Researcher: The target is a bacterial restriction endonuclease subunit S: MGEVATVSSGGTPNRAIASYWNGSIPWVSTGLINFNFINKVDEYITEEGLDNSSAKLFSQGTLLIAMYGQGKTRGKVAMLNIEATTNQACGAITTNKNILNPLFAFQNLTKRYDEIRDLSNQGGQENLSAGIIKGIEINFPKIPEQQKIASFLSLIDERITTQNKII

The starting nanobody, numbered sequentially along its chain, is: QVQLVESGGGLVQAGGSLRLSCAASRSISRDTVYGWYRQAPGKQRELVADIFSNGNTDYADSVKGRFTIARDNAKNTAYLQMNSLKPEDTAVYYCNADDLSNPKFNLWGQGTQVTVSS

Co-folded model of the target and the binder:
């Protein structure tokens, strides 16, 4: 993963400073990450909040992975369909799009949720580090085939989701 | 320091209901995820339900449709409504508070016993 992608984390602007919040910049909390595309958020920050915190602005197509969290949270992935910032418990994976298609990577990591959770550091808390995420091995064909596979799997996922709502 | 105190456990017949409460002794971060976990004798601790600051929830498959997690931020309290209880729900139930804005902050309660008789 680290050879074909950049891994970083976000930040939470100081909640005591009202001028950092309720702006126009989307801010993703870990609760929005559930094997999905993120099209909207519950909270926004200002440019002042962004500039005065560890928050970072990530482009559309960035993958988010929950690095921290008890229960089922750790190892969940999502893909940004908007430009957004995130809290520090989210790992942001930005692929080199010339080598690794973001949607293909998203689908690959989604399928490997249990495997990825087993990689977590056991030092008293079950956390995924950026180093562990960079060390995730991913096998992939050339970009044109990645795109075909990703498009096919997306159609299958849409069919399964529709069927589950009927049931 | 902040402590979590579980309450509401006890003995109940199958088909009955219980409501568990988990109260934090002081105000805690709004970015906290509350979770209920349970551990039956001889088994590993397992997630029952958790609830995020935005109200999103997760449930174990074995409790979906029967249990509901809720939170009251003004009271720094999480609740687990347990309906249609089964003998296999018998366990010690633990509350967890996990501050996602401070990854080293993770609190556990002492546990409350739930026993479901057939």

Modeller: Every structure and outcome here is predicted, and none comes from measurement.

Researcher: What do the binder mutations N54→R and N96→H do together?

Modeller: Predicted affinity decreases. In CDR2, N54 originally hydrogen-bonds to target D42, while N96 in CDR3 only grazes target Q70. The variant has no reliable placement, so neither larger side chain can be singled out.

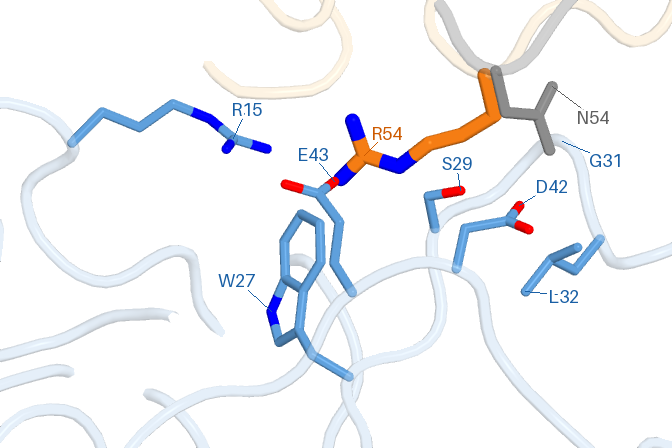
N54→R overlaid on the earlier pose near target G31 and D42, with the old side chain gray, the new one orange and target residues blue. In every panel, a dashed line is a polar contact in that particular model; some don't hold up in repeat predictions, and the text doesn't count them.

Researcher: What about R30→S in CDR1 with S101→D in CDR3?

Modeller: The pair is disfavored by the calculation. Serine cannot replace R30's salt bridge to target E43, whereas S101 bonds to target Q88 through its backbone, which aspartate could also do. The new contacts are uncertain.

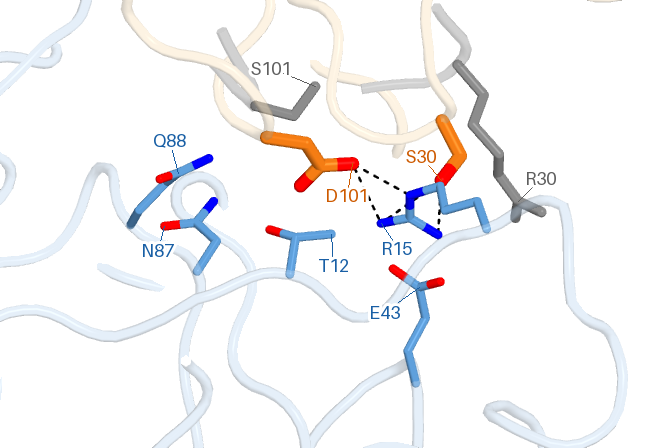
R30→S and S101→D, with target R15, E43 and Q88.

Researcher: And F52→K in CDR2?

Modeller: It is predicted to be damaging. The phenyl ring rests against target G31 and T73. A positive charge may suit that spot poorly, though there is no dependable pose to confirm this.

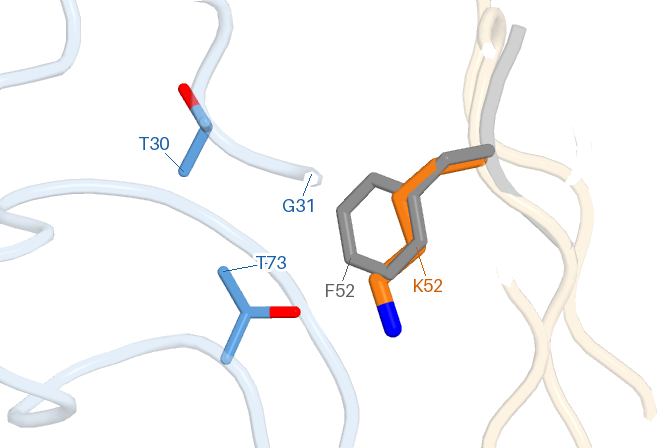
F52→K overlaid on the earlier pose, beside target T30, G31 and T73.

Researcher: How does D31→E in CDR1 fare?

Modeller: Predicted affinity is about the same. Glutamate keeps the salt bridge to target R15, reaches target W27 and hydrogen-bonds to target N87. The added contacts bring no clear benefit, so the starting design remains the template.

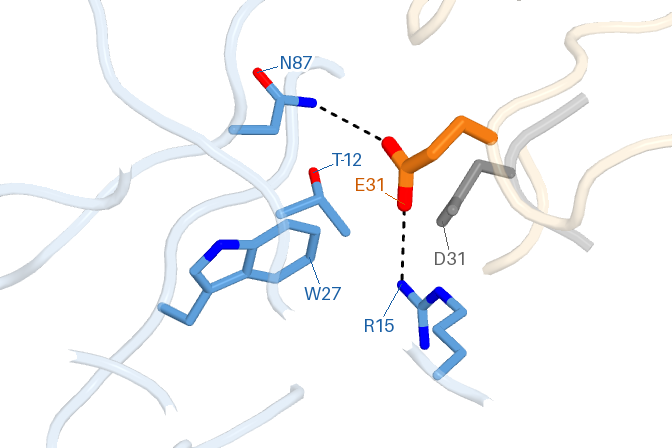
D31→E, with target R15, W27 and N87.

Researcher: What happens with N54→S?

Modeller: Predicted affinity is lower. Serine may be too short to reproduce asparagine's hydrogen bond to target D42, but the variant's binding geometry is unresolved.

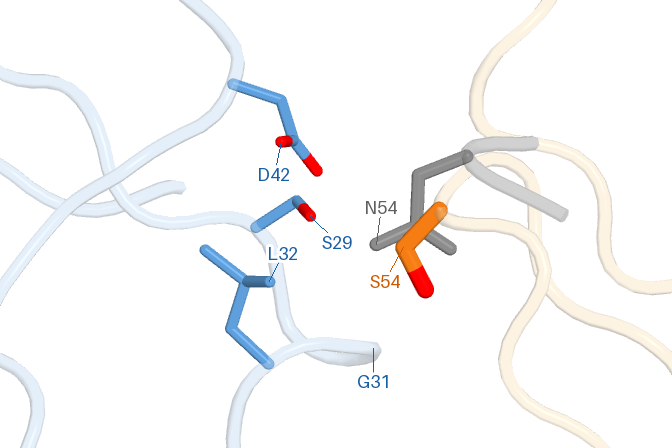
N54→S, near target G31, L32 and D42.

Researcher: And D50→E in CDR2?

Modeller: This is predicted to stabilize the complex. Aspartate only skims the target loop from Q70 to T73. With one more methylene, glutamate lies against target G71 and hydrogen-bonds to the backbone of target K72. That reach seems to outweigh the loss of binder D98's bond to the target Q70 backbone. E50 enters the template.

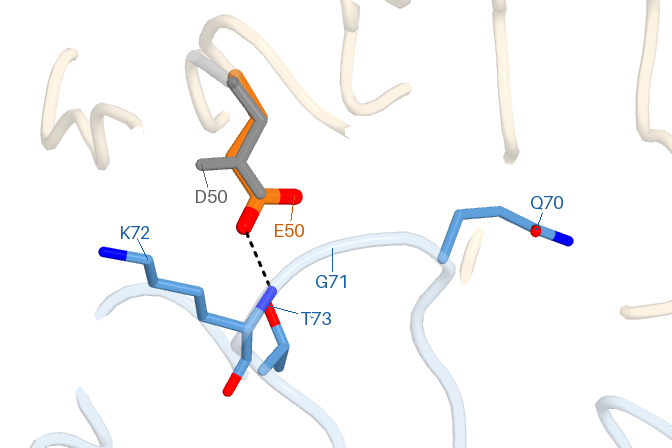
D50→E, beside target Q70, G71, K72 and T73.

Researcher: What does S101→D do alone on this template?

Modeller: It is predicted to be tolerated, without gain, and is not kept. The backbone bond to target Q88 survives. D101 forms a salt bridge with target R15 as binder D31 loses its own, apparently an even trade. This points toward R30→S in the earlier pair, although the template differs.

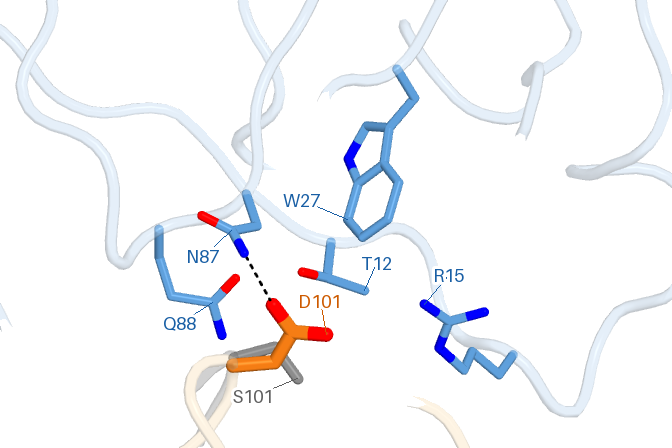
S101→D, with target R15 and Q88.

Researcher: What about D31→N?

Modeller: Predicted affinity decreases sharply. Asparagine is similar in size but lacks the charge for a salt bridge to target R15. No trustworthy pose emerges, but the comparison suggests that the acid matters.

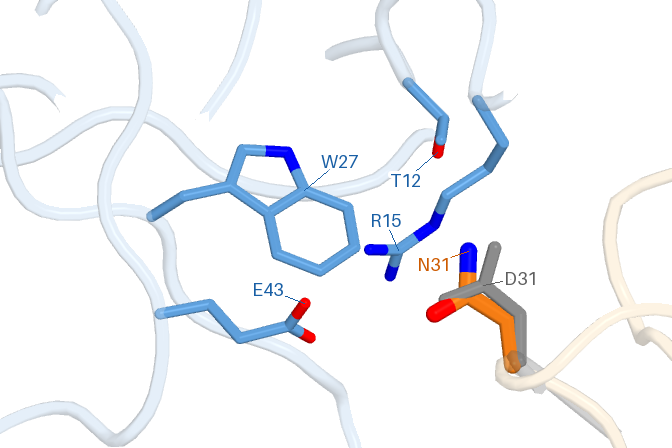
D31→N overlaid on the earlier pose, near target R15 and W27.

Researcher: And D31→E again, now alongside E50?

Modeller: Predicted affinity is much higher, and E31 joins the template. As before, it retains the bridge to target R15 and adds target W27 and N87. Elsewhere, binder D98 regains its bond to target Q70, and binder L100 and N106 meet target T73 and Q70 respectively, while CDR2 loses some contacts. A better-seated CDR3 may explain why the same mutation fares differently in this background.

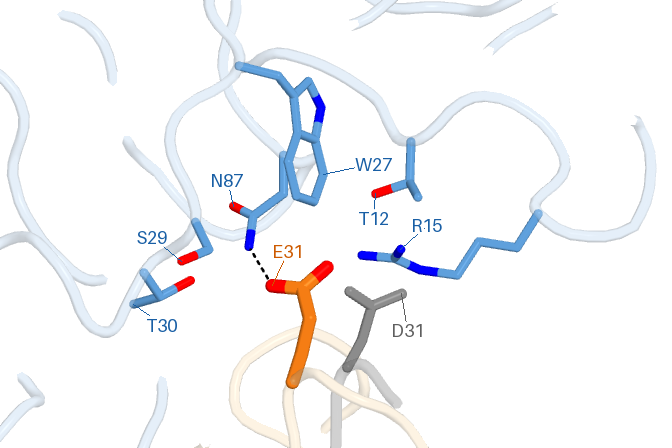
D31→E, among target R15, W27, S29 and N87.

Researcher: How about E31→I with L100→I?

Modeller: Together they are predicted to destabilize the complex severely. Isoleucine cannot make E31's polar bonds to target R15 and N87, and its branching may disturb L100's fit against target T30 and T73. The variant cannot be placed reliably, and either change could be responsible.

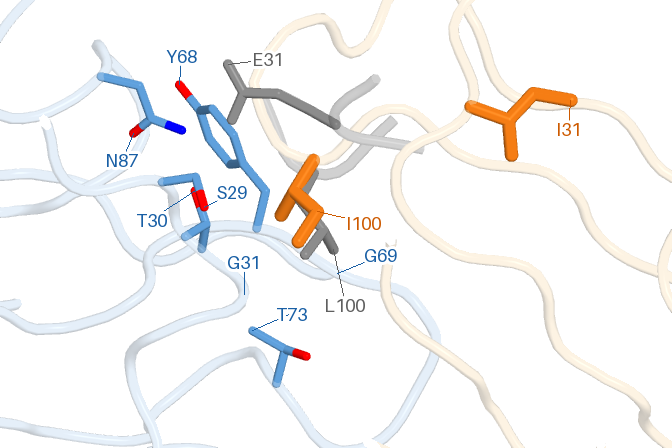
E31→I and L100→I overlaid on the earlier pose, with target T30, T73 and N87.

Researcher: And L100→S alone?

Modeller: The calculation strongly disfavors it. Serine hydrogen-bonds to target T30 but gives up leucine's packing against both threonines, suggesting that this site needs nonpolar bulk. Binder E31 also ends up near target E43, where like charges may repel.

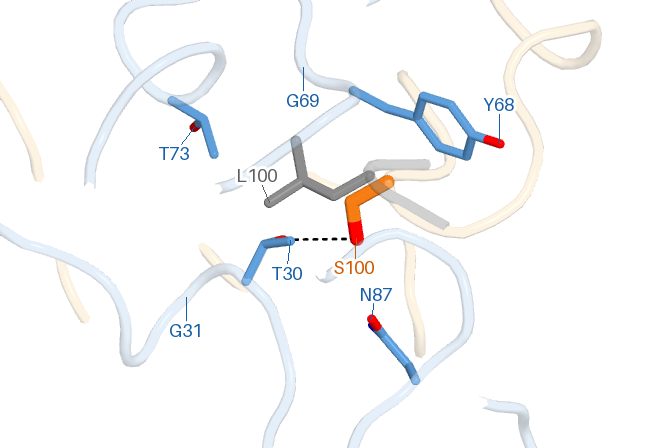
L100→S, near target T30, Y68 and T73.

Researcher: What comes of E31→Y with Y59→S in CDR2?

Modeller: Predicted affinity is far lower. Y31 lies against target R15 and W27 and hydrogen-bonds to that arginine, but the salt bridge and the bond to target N87 are gone. S59 preserves the backbone bond to target K72, making position 31 the likelier cause, though it is not isolated.

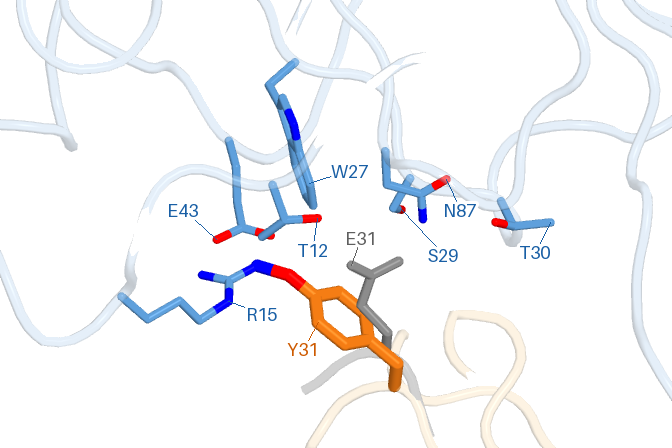
E31→Y, with target R15, W27 and N87.

Researcher: What about R30→K?

Modeller: Predicted affinity is essentially unchanged, and the template keeps arginine. Lysine remains near the positive target R15 and loses the bridge to target E43, so that bridge appears dispensable here.

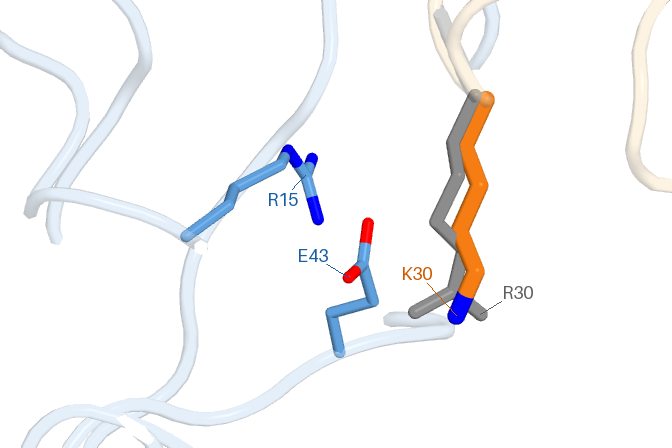
R30→K, with target R15 and E43.

Researcher: And Y34→M in CDR1 with D98→E in CDR3?

Modeller: The pair is predicted to be advantageous, and both are carried forward. Neither residue at binder position 34 contacts the target consistently. E98 retains the contacts with target Q70 and extends to target G69, while binder N96 and N106 gain hydrogen bonds to Q70. Binder E31 loses its bridge to target R15 and its packing against target W27. A closer grip on the Q70 loop may compensate, but neither mutation can take sole credit.

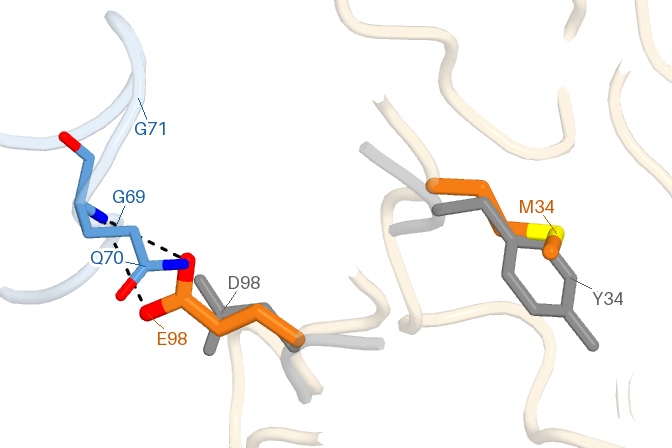
Y34→M and D98→E, with target G69, Q70 and G71.

Researcher: What do F52→Y and D58→S do in CDR2?

Modeller: They are predicted to be neutral overall, and neither is kept. Tyrosine stays against target G31 and adds hydrogen bonds to target T73 and K76. Serine still touches target K72 but forfeits D58's salt bridge to K76. The gains and loss may cancel.

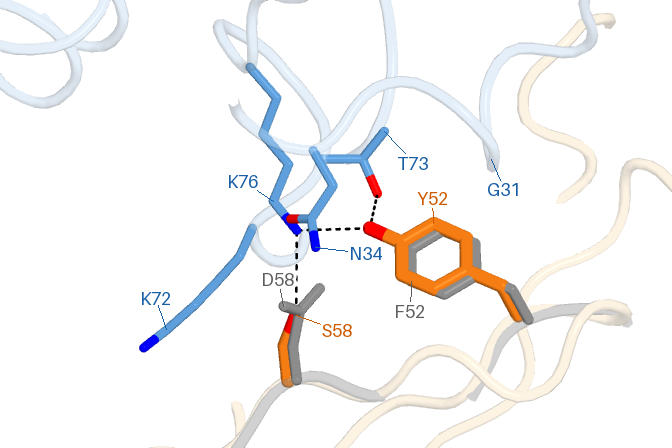
F52→Y and D58→S, with target G31, K72, T73 and K76.

Researcher: And F52→N with N56→T, also in CDR2?

Modeller: Predicted affinity increases, and both enter the template. N52 replaces ring packing at target G31 with a hydrogen bond to its backbone, and binder N54 gains one too. T56, like the asparagine before it, only brushes the target, and binder Y59 loses its bond to target K72. Glycine's accessible backbone plausibly suits small amides, though the two mutations are not separated.

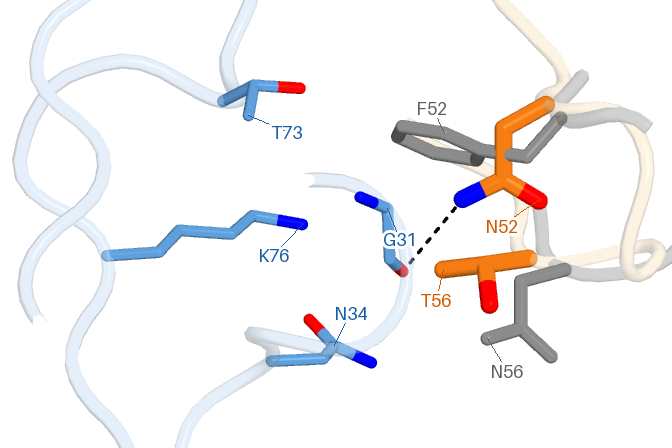
F52→N and N56→T, with target G31, N34 and K76.

Researcher: Which design is best overall?

Modeller: The one carrying D31→E, Y34→M, D50→E, F52→N, N56→T and D98→E, whose predicted affinity is far higher than at the start: QVQLVESGGGLVQAGGSLRLSCAASRSISRETVMGWYRQAPGKQRELVAEINSNGTTDYADSVKGRFTIARDNAKNTAYLQMNSLKPEDTAVYYCNAEDLSNPKFNLWGQGTQVTVSS

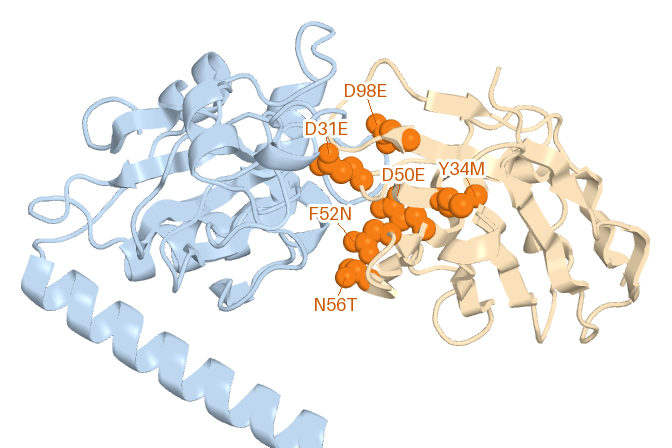
The whole final complex, with the target pale blue, the binder pale orange and the changed side chains as orange spheres.

Researcher: What does this target want from a binder?

Modeller: The predictions most clearly favor glutamate at binder positions 50 and 31 together, probably for its reach toward the target's K72 backbone and N87. They also favor leucine at 100, against target T30 and T73.

With support only from paired changes, they favor E98 alongside binder N96 and N106 around target Q70, and asparagine at 52 joining binder N54 at the target G31 backbone. Framework Y37 and L47 cover target G71, binder D58 pairs with target K76, and binder P103 rests on target Y68, though their individual contributions are unknown.

The calculations argue against removing the acid at binder position 31, placing lysine at 52, or shrinking 54 or 100 to serine. Extra contacts alone do not ensure higher predicted affinity, especially when they displace existing ones.